# Nanobody recognition of a helical surface on RepB

The target was replication protein RepB from Bifidobacterium, in a sequence that may represent just one domain.

Target sequence: MTIQTIRKKRPLPAKELAEAYGVSVRTIKYWNSQTREDWIDEQATLRESIRAYHDDDGHSWSQTAEHFNMTQGAVRQRAYRARKEREAEAKAARPE

The binder was a nanobody (VHH) of 118 residues, numbered sequentially along the chain rather than by an antibody convention.

Starting design: QVQLQESGGGLVQAGGSLRLSCAGSGRTSSILIMAWFRQAPGKEREFVSSILLRRGVPVYRDSVKGRFTIARDNAANAVYLQMNSLKPEDTAVYYCAAGYSITDFPYWGQGTQVTVSS

Here is the predicted structure of the unmutated complex.
Amino acid sequence: MTIQTIRKKRPLPAKELAEAYGVSVRTIKYWNSQTREDWIDEQATLRESIRAYHDDDGHSWSQTAEHFNMTQGAVRQRAYRARKEREAEAKAARPE
Amino acid sequence: QVQLQESGGGLVQAGGSLRLSCAGSGRTSSILIMAWFRQAPGKEREFVSSILLRRGVPVYRDSVKGRFTIARDNAANAVYLQMNSLKPEDTAVYYCAAGYSITDFPYWGQGTQVTVSS
């Protein structure tokens, strides 16, 4: 049994977690939303790091895959996503 | 892959204060949340406080809110629990935990004893 296998179990309802943790249901819902936001931010940071390592620092996809301990397909996909995110952010910030 | 070491426990009179520390080592860069749990003899382990490491968002068990303050030092890979206005019912072994969500704490320290006498 690994932690990943345990994660396949359905999470407890917010009311049950609140009772188990000794907090309000409102606190559980807030905590969950903040934890989710942290994970989303971490994934975006990782994608940008992968993009920068290849695009800005000039490493090959093979070197990038090795550095991040991922497949070449995985690093290319994440770098592509990060490029699109940067383009969208630059377009939104553009003065016209 | 992550090792946690608690310190700062001890004996204190009711009304007193203690500051617990938890130092992390190993592959800590992916850890998103750190927390304190406690267990008194014959009782179930219970949540005390947590902090989200990126945003610094604290959560407290209702019974300790206003008396305990959790803080992080990301540069030191550490969290601290300042415990004020201690009561005999706060007596327990305090455990540091680290993980990825409010229900996913795979890494635990060995615990530090806190004893509050009247």
């Amino acid at each position: 049994m690994t932690i990943q296998t345990i994660r396949k179990k359905r999470p407890l309802p917010a009311k049950e977690l609140a009772e188990a943790y000794g907090v309000s249901v409102r606190t559980i819902k807030y905590w969950n939303s903040q934890t989710r936001e942290d994970w989303i931010d971490e994934q975006a940071t990782l994608r940008e790091s992968i993009r920068a390592y290849h695009d800005d620092d000039g490493h090959s996809w093979s070197q990038t895959a090795e550095h991040f301990n991922m497949t070449q397909g995985a690093v290319r996909q994440r770098a592509y996503r990060a490029r699109k995110e940067r383009e969208a952010e630059a377009k939104a910030a553009r003065p016209e | 892959q992550v090792q946690l070491q608690e310190s700062g426990g001890g004996l204190v009179q009711a009304g007193g204060s203690l500051r617990l520390s938890c130092a992390g080592s190993g592959r800590t860069s992916s850890i998103l949340i750190m927390a304190w749990f406690r267990q008194a003899p014959g009782k179930e382990r219970e949540f005390v406080s947590s902090i989200l490491l990126r945003r610094g968002v604290p959560v407290y068990r209702d019974s300790v809110k206003g008396r305990f303050t959790i803080a992080r030092d990301n540069a030191a890979n550490a969290v601290y629990l300042q415990m004020n206005s201690l009561k005999p019912e706060d007596t327990a072994v305090y455990y540091c935990a680290a993980g990825y969500s409010i229900t996913d704490f795979p890494y635990w320290g060995q615990g530090t004893q806190v004893t509050v006498s009247s």

The site was largely helical, with the target's aromatic Y21, Y30 and W31 beside an acidic stretch comprising E37, D38, D41 and E42. Initially, the nanobody gathered residues from its framework and all three binding loops (CDRs) around target W31, while CDR2 faced the acids.

All structures and binding outcomes here were computed, and none was checked by experiment. Each mutant was made from the working design, the best so far, and compared with it.

## 1. Positions 54 and 104

The first mutant combined R to N at position 54 in CDR2 with D to E at position 104 in CDR3, and computed binding went down. Binder R54 had formed a salt bridge with target E42, and binder D104 with target R7. Asparagine removed one charge, while glutamate extended the reach of the other. No reliable pose emerged, and neither mutation could be singled out.

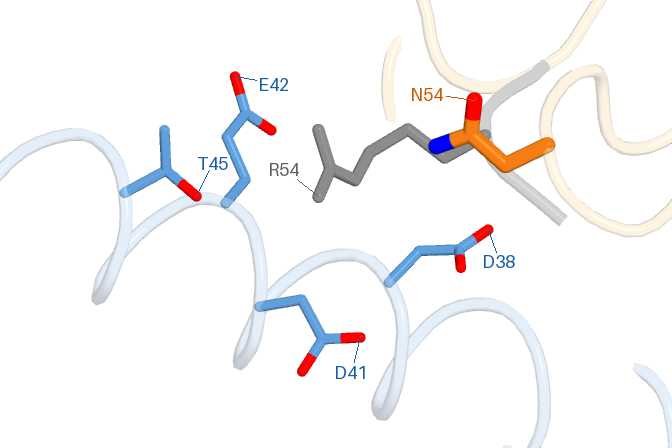
R to N at position 54 near target D38, D41, E42 and T45, with the old side chain gray, the new one orange and target residues blue. Dashes in these pictures mark polar contacts in a single prediction; some don't hold up in repeat predictions, and the text doesn't count them.

## 2. Position 55

Changing R to P at position 55 in CDR2 lowered computed binding. The arginine had formed salt bridges with target E37, D38 and D41. Proline has no charge and restricts the backbone, either of which might explain why the complex could not be modelled with confidence.

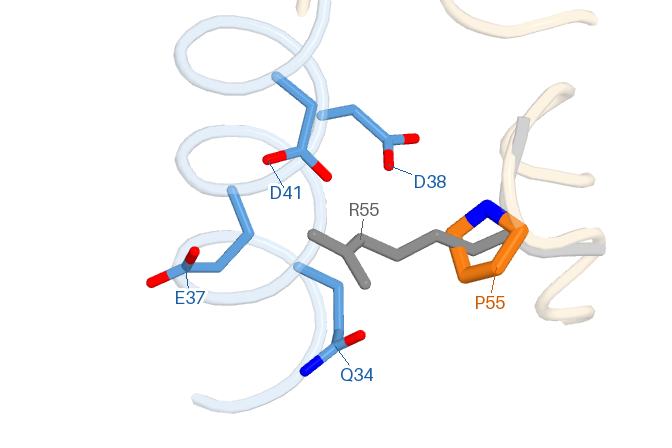
R to P at position 55, laid onto the earlier pose, near target Q34, E37, D38 and D41.

## 3. Positions 55 and 102

With R to K at position 55 and I to M at position 102, the mutant scored below the working design. Lysine kept a positive charge for the target's acids but lacked arginine's broad guanidinium group. In CDR3, flexible methionine replaced a branched residue that had rested on target W31 and hydrogen-bonded through its backbone to target Y21. The pose was uncertain, and the two effects were inseparable.

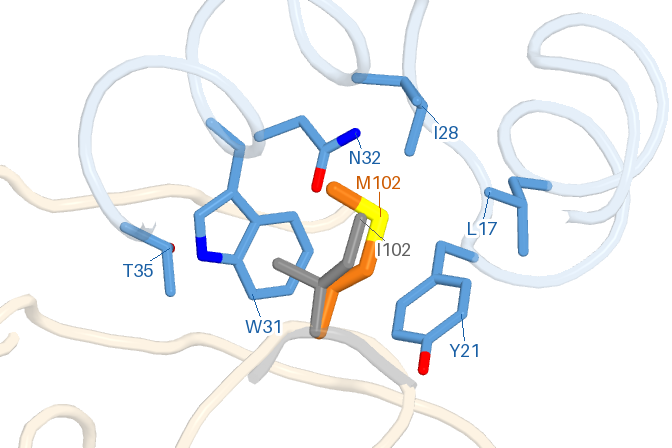
I to M at position 102, with target Y21, I28, W31 and N32.

## 4. Positions 29 and 105

Pairing S to R at position 29 in CDR1 with F to I at position 105 in CDR3 left computed binding about level. Before and after, residue 29 only grazed target E42 and residue 105 only grazed target Y21, so the added charge found no salt bridge. Binder I102 gained contact with target I28, but the mutant was not adopted.

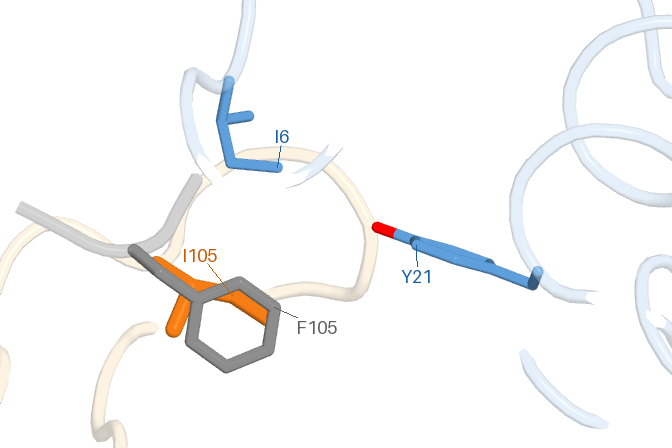
F to I at position 105 beside target I6 and Y21.

## 5. Position 104

Computed binding went down on changing D to I at position 104. A hydrocarbon side chain could not replace the aspartate's salt bridge with target R7, and no dependable pose was found. The charge pair had probably helped to position CDR3.

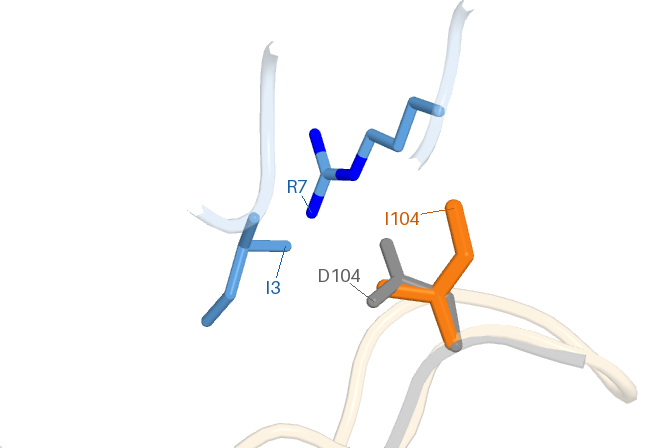
D to I at position 104, laid onto the earlier pose, near target I3 and R7.

## 6. Positions 55 and 59

A mutant carrying R to E at position 55 and V to L at position 59, both in CDR2, scored below the working design. Glutamate put a negative charge where arginine had met target E37, D38 and D41, and leucine reshaped a contact with target W31. Repulsion was a plausible cause, but without a credible pose or separate mutants it remained an inference.

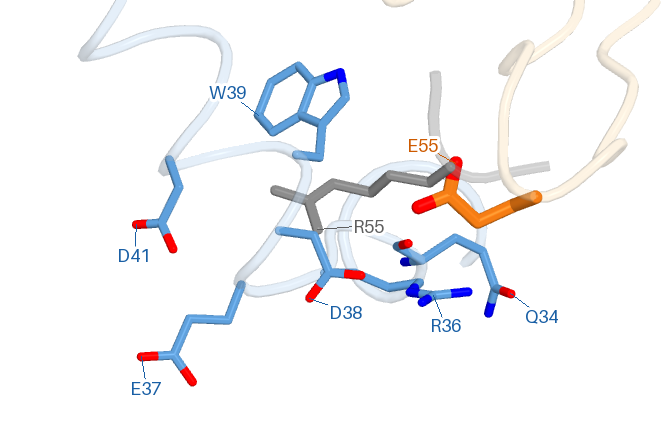
R to E at position 55 near target E37, D38 and D41.

## 7. Position 100

Changing Y to R at position 100 in CDR3 raised computed binding, and this mutant became the working design. The tyrosine had scarcely reached target T35, whereas arginine formed a salt bridge with target E42. Binder R54 lost its own bridge to E42 at the same time. The gain suggested that position 100 was a better place from which to engage that acid.

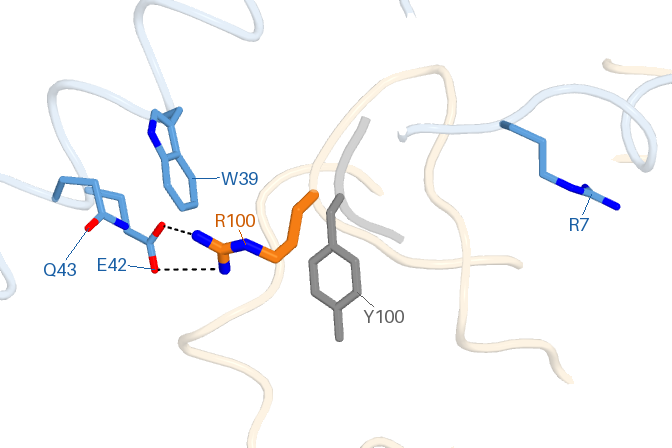
Y to R at position 100, with target R7, W39, E42 and Q43.

## 8. Position 55

On its own, R to K at position 55 scored below the working design. In the updated complex, the arginine had hydrogen-bonded to target Q34 and lain against target D38. Lysine exchanged these contacts for a salt bridge with target E37. Positive charge alone appeared insufficient, perhaps because arginine's flat, branched tip can span neighboring polar groups.

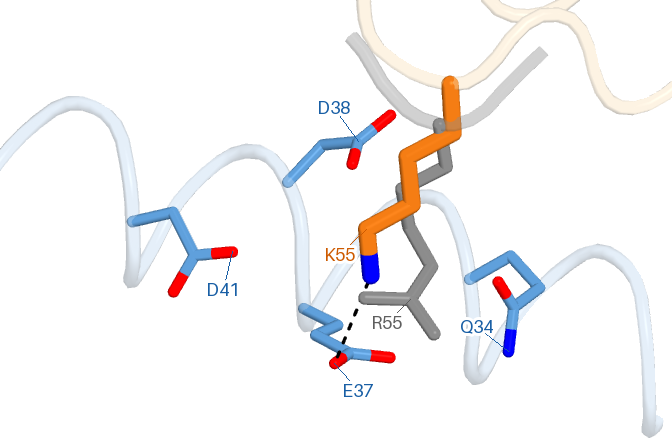
R to K at position 55, with target Q34, E37, D38 and D41.

## 9. Position 52

Computed binding fell sharply with L to F at position 52 in CDR2. The leucine had nestled against target Q34, T35 and D38. A larger, rigid ring may not have fitted against this stretch of helix, although the mutant gave no trustworthy pose in which to check.

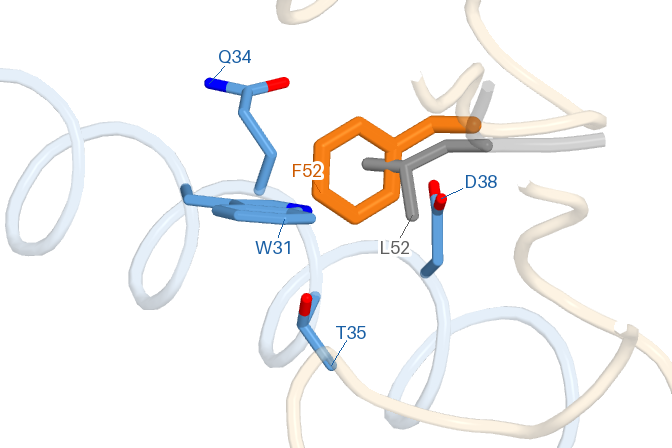
L to F at position 52, with target W31, Q34, T35 and D38.

## 10. Position 33

The mutation I to Q at position 33 in CDR1 scored above the working design and was carried forward. Isoleucine had simply packed against target W31. Glutamine kept that contact and added a hydrogen bond to it. Tryptophan carries an NH group in its otherwise nonpolar ring system, and giving that group a partner probably accounted for the gain.

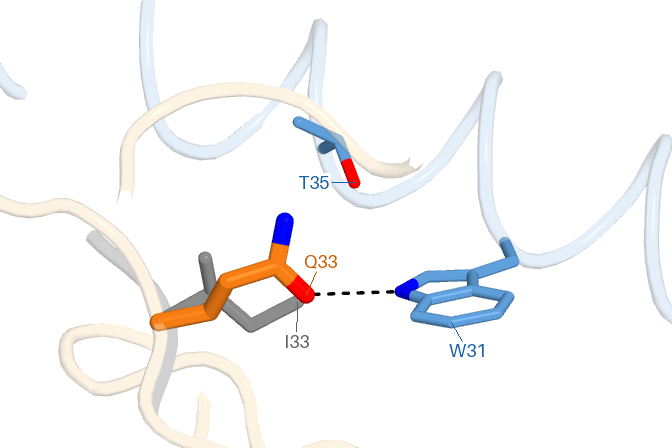
I to Q at position 33 beside target W31 and T35.

## 11. Position 59

Shortening V to A at position 59 sent computed binding far down. Both residues touched target W31, so the contacts alone did not explain the size of the drop. Alanine's single methyl group presumably covered the ring less fully than valine's branched side chain.

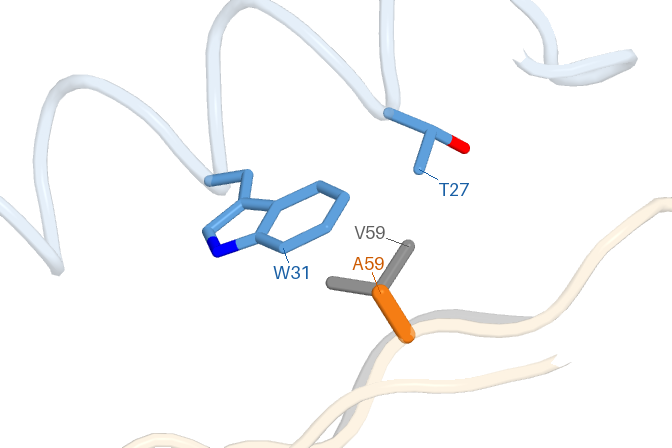
V to A at position 59 beside target T27 and W31.

## 12. Position 105

With T replacing F at position 105, the mutant scored far below the working design. The phenylalanine had only brushed target I3, Y21 and W31, yet the threonine mutant had no reliable pose. Such light contacts did not explain the result. Since isoleucine had been tolerated in mutant 4, hydrophobic bulk here may have supported the shape of CDR3.

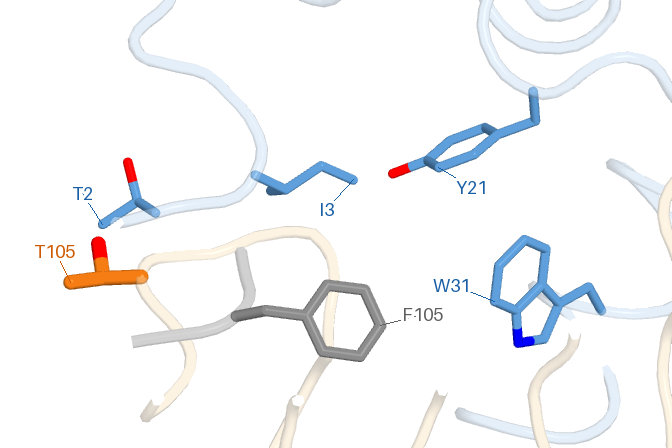
F to T at position 105, laid onto the earlier pose, near target I3, Y21 and W31.

## 13. Position 103

Changing T to I at position 103 in CDR3 made little difference to computed binding. Both side chains lay against target L17, while binder Q33 lost its packing against target W31. The more hydrophobic residue brought no net benefit, and threonine stayed.

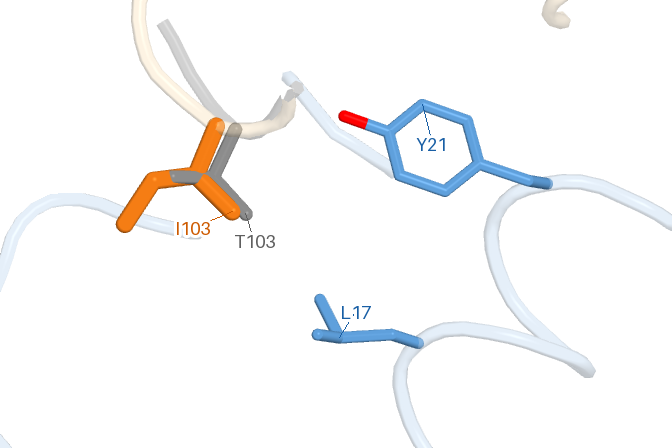
T to I at position 103 beside target L17 and Y21.

## 14. Position 103

The mutation T to A at position 103 scored about level with the working design and was not kept. Alanine gave up the contact with target L17 and only skimmed target T5 and Y21. Together with the isoleucine result, this suggested that the L17 contact contributed little.

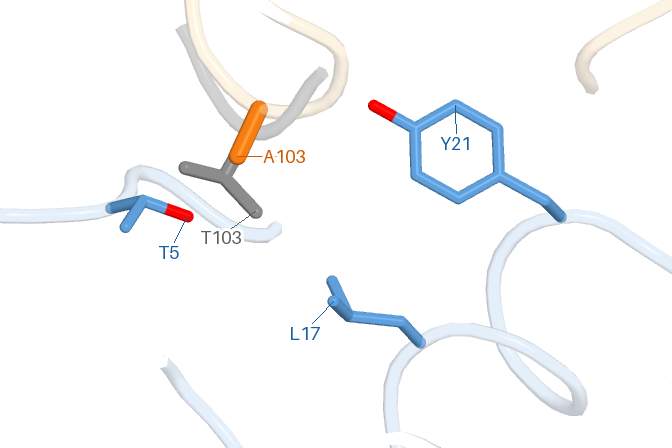
T to A at position 103, with target T5, L17 and Y21.

## 15. Positions 59 and 102

Combining V to I at position 59 with I to N at position 102 raised computed binding, and both mutations entered the working design. The larger residue 59 reached target Y30 as well as W31. Residue 102 kept its backbone hydrogen bond to target Y21 and its contact with W31. It left target I28, packed against Y21, and turned a simple contact with target N32 into a hydrogen bond, as suits two amides. Binder Q33 lost its packing on W31. Fuller aromatic coverage and polar pairing could each have helped, but neither mutation was tested alone.

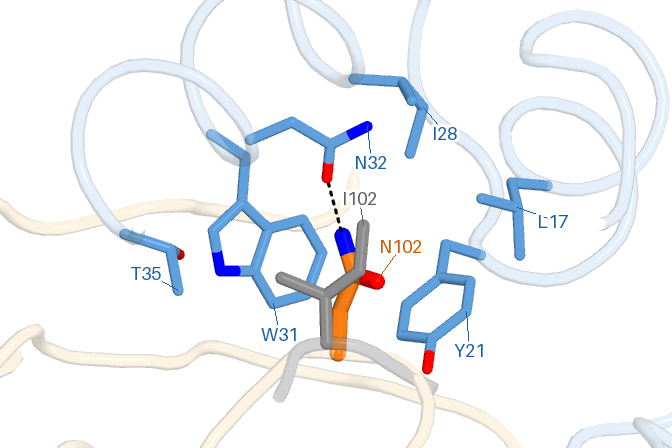
I to N at position 102, with target Y21, I28, W31 and N32.

## 16. Positions 32 and 102

Computed binding went down with L to Y at position 32 in CDR1 and N to M at position 102. The leucine had touched target W39 and E42, but tyrosine retained only W39. Methionine packed against target Y21, I28, W31 and N32 and kept the backbone bond to Y21, but could not reproduce the hydrogen bond to N32. Binder R100 also lost its salt bridge with E42. Either polar loss could have contributed.

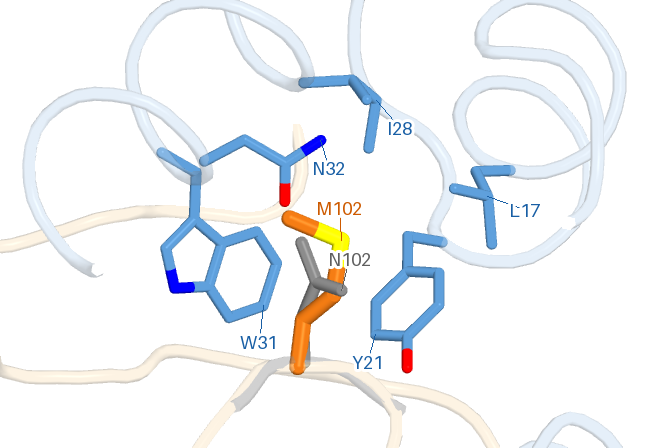
N to M at position 102, with target Y21, I28, W31 and N32.

## 17. Positions 54 and 55

Together, R to N at position 54 and R to Y at position 55 scored far below the working design. By this stage binder R54 lay along target D38, D41 and E42, with a salt bridge to D41 and hydrogen bonds involving D38, D41 and T45. Asparagine retained only packing against D38. Binder R55 had touched target E37 and formed a salt bridge with D38, which tyrosine hardly reached. Removing both positive charges from this acidic surface probably caused the drop, though their shares were unknown.

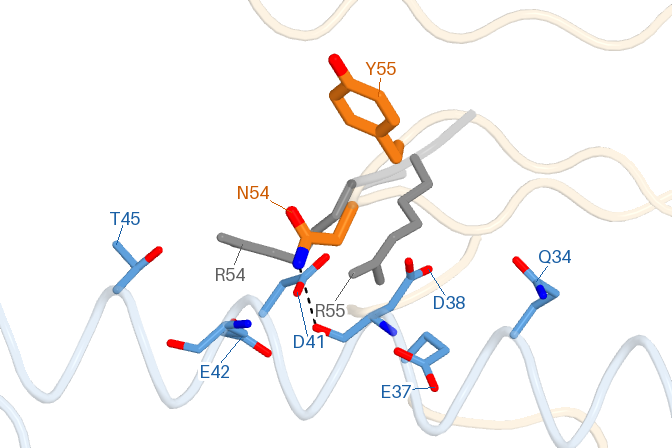
R to N at position 54 and R to Y at position 55, with target E37, D38, D41, E42 and T45.

## 18. Position 55

Applied to the updated working design, R to P at position 55 cut computed binding steeply. The arginine's contact with target E37 and salt bridge with D38 gave way to a complex with no credible pose. As in mutant 2, lost charge and a constrained backbone were both plausible causes.

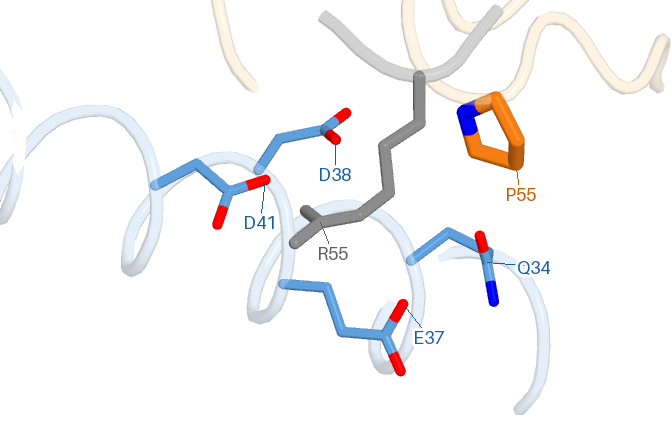
R to P at position 55 near target Q34, E37, D38 and D41.

## The resulting design

The best design was mutant 15, which differed from the start by carrying Q33, I59, R100 and N102. Its computed binding was far above that of the starting design, and its interface was predicted with moderate confidence.

Final design: QVQLQESGGGLVQAGGSLRLSCAGSGRTSSILQMAWFRQAPGKEREFVSSILLRRGVPIYRDSVKGRFTIARDNAANAVYLQMNSLKPEDTAVYYCAAGRSNTDFPYWGQGTQVTVSS

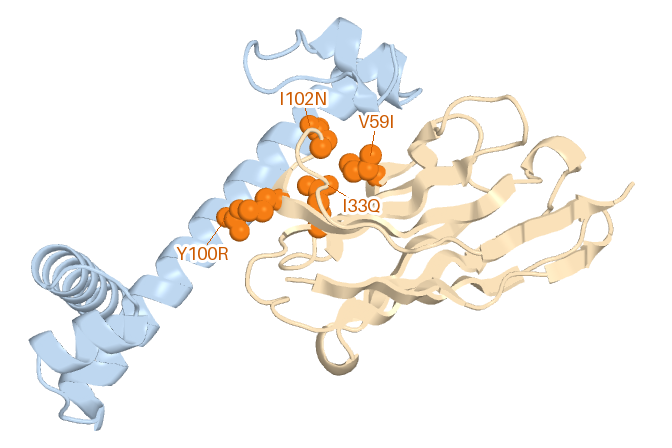
The whole final complex, with the target pale blue, the binder pale orange and the side chains that differ from the start as orange spheres.

## What the predictions favored

Around target W31, the predictions favored close packing with well-placed polar groups. Binder F47, S50, L52 and I59 covered the tryptophan, and Q33 hydrogen-bonded to it. Binder N102 paired with target N32, although its benefit was seen only alongside I59. Framework R61 and D62, never varied, held the backbone of target Y21 and G22.

Along the acidic stretch, the predictions favored arginines: binder R54 for target D41, R55 for D38 and R100 for E42. Every mutant that replaced R55 scored lower, even with lysine. The evidence for R54 came only from paired mutations.

Other changes to avoid were phenylalanine at binder position 52, alanine at 59, isoleucine in place of the acid at 104, and threonine in place of a bulky hydrophobic residue at 105. Position 103 tolerated both a smaller and a more hydrophobic side chain.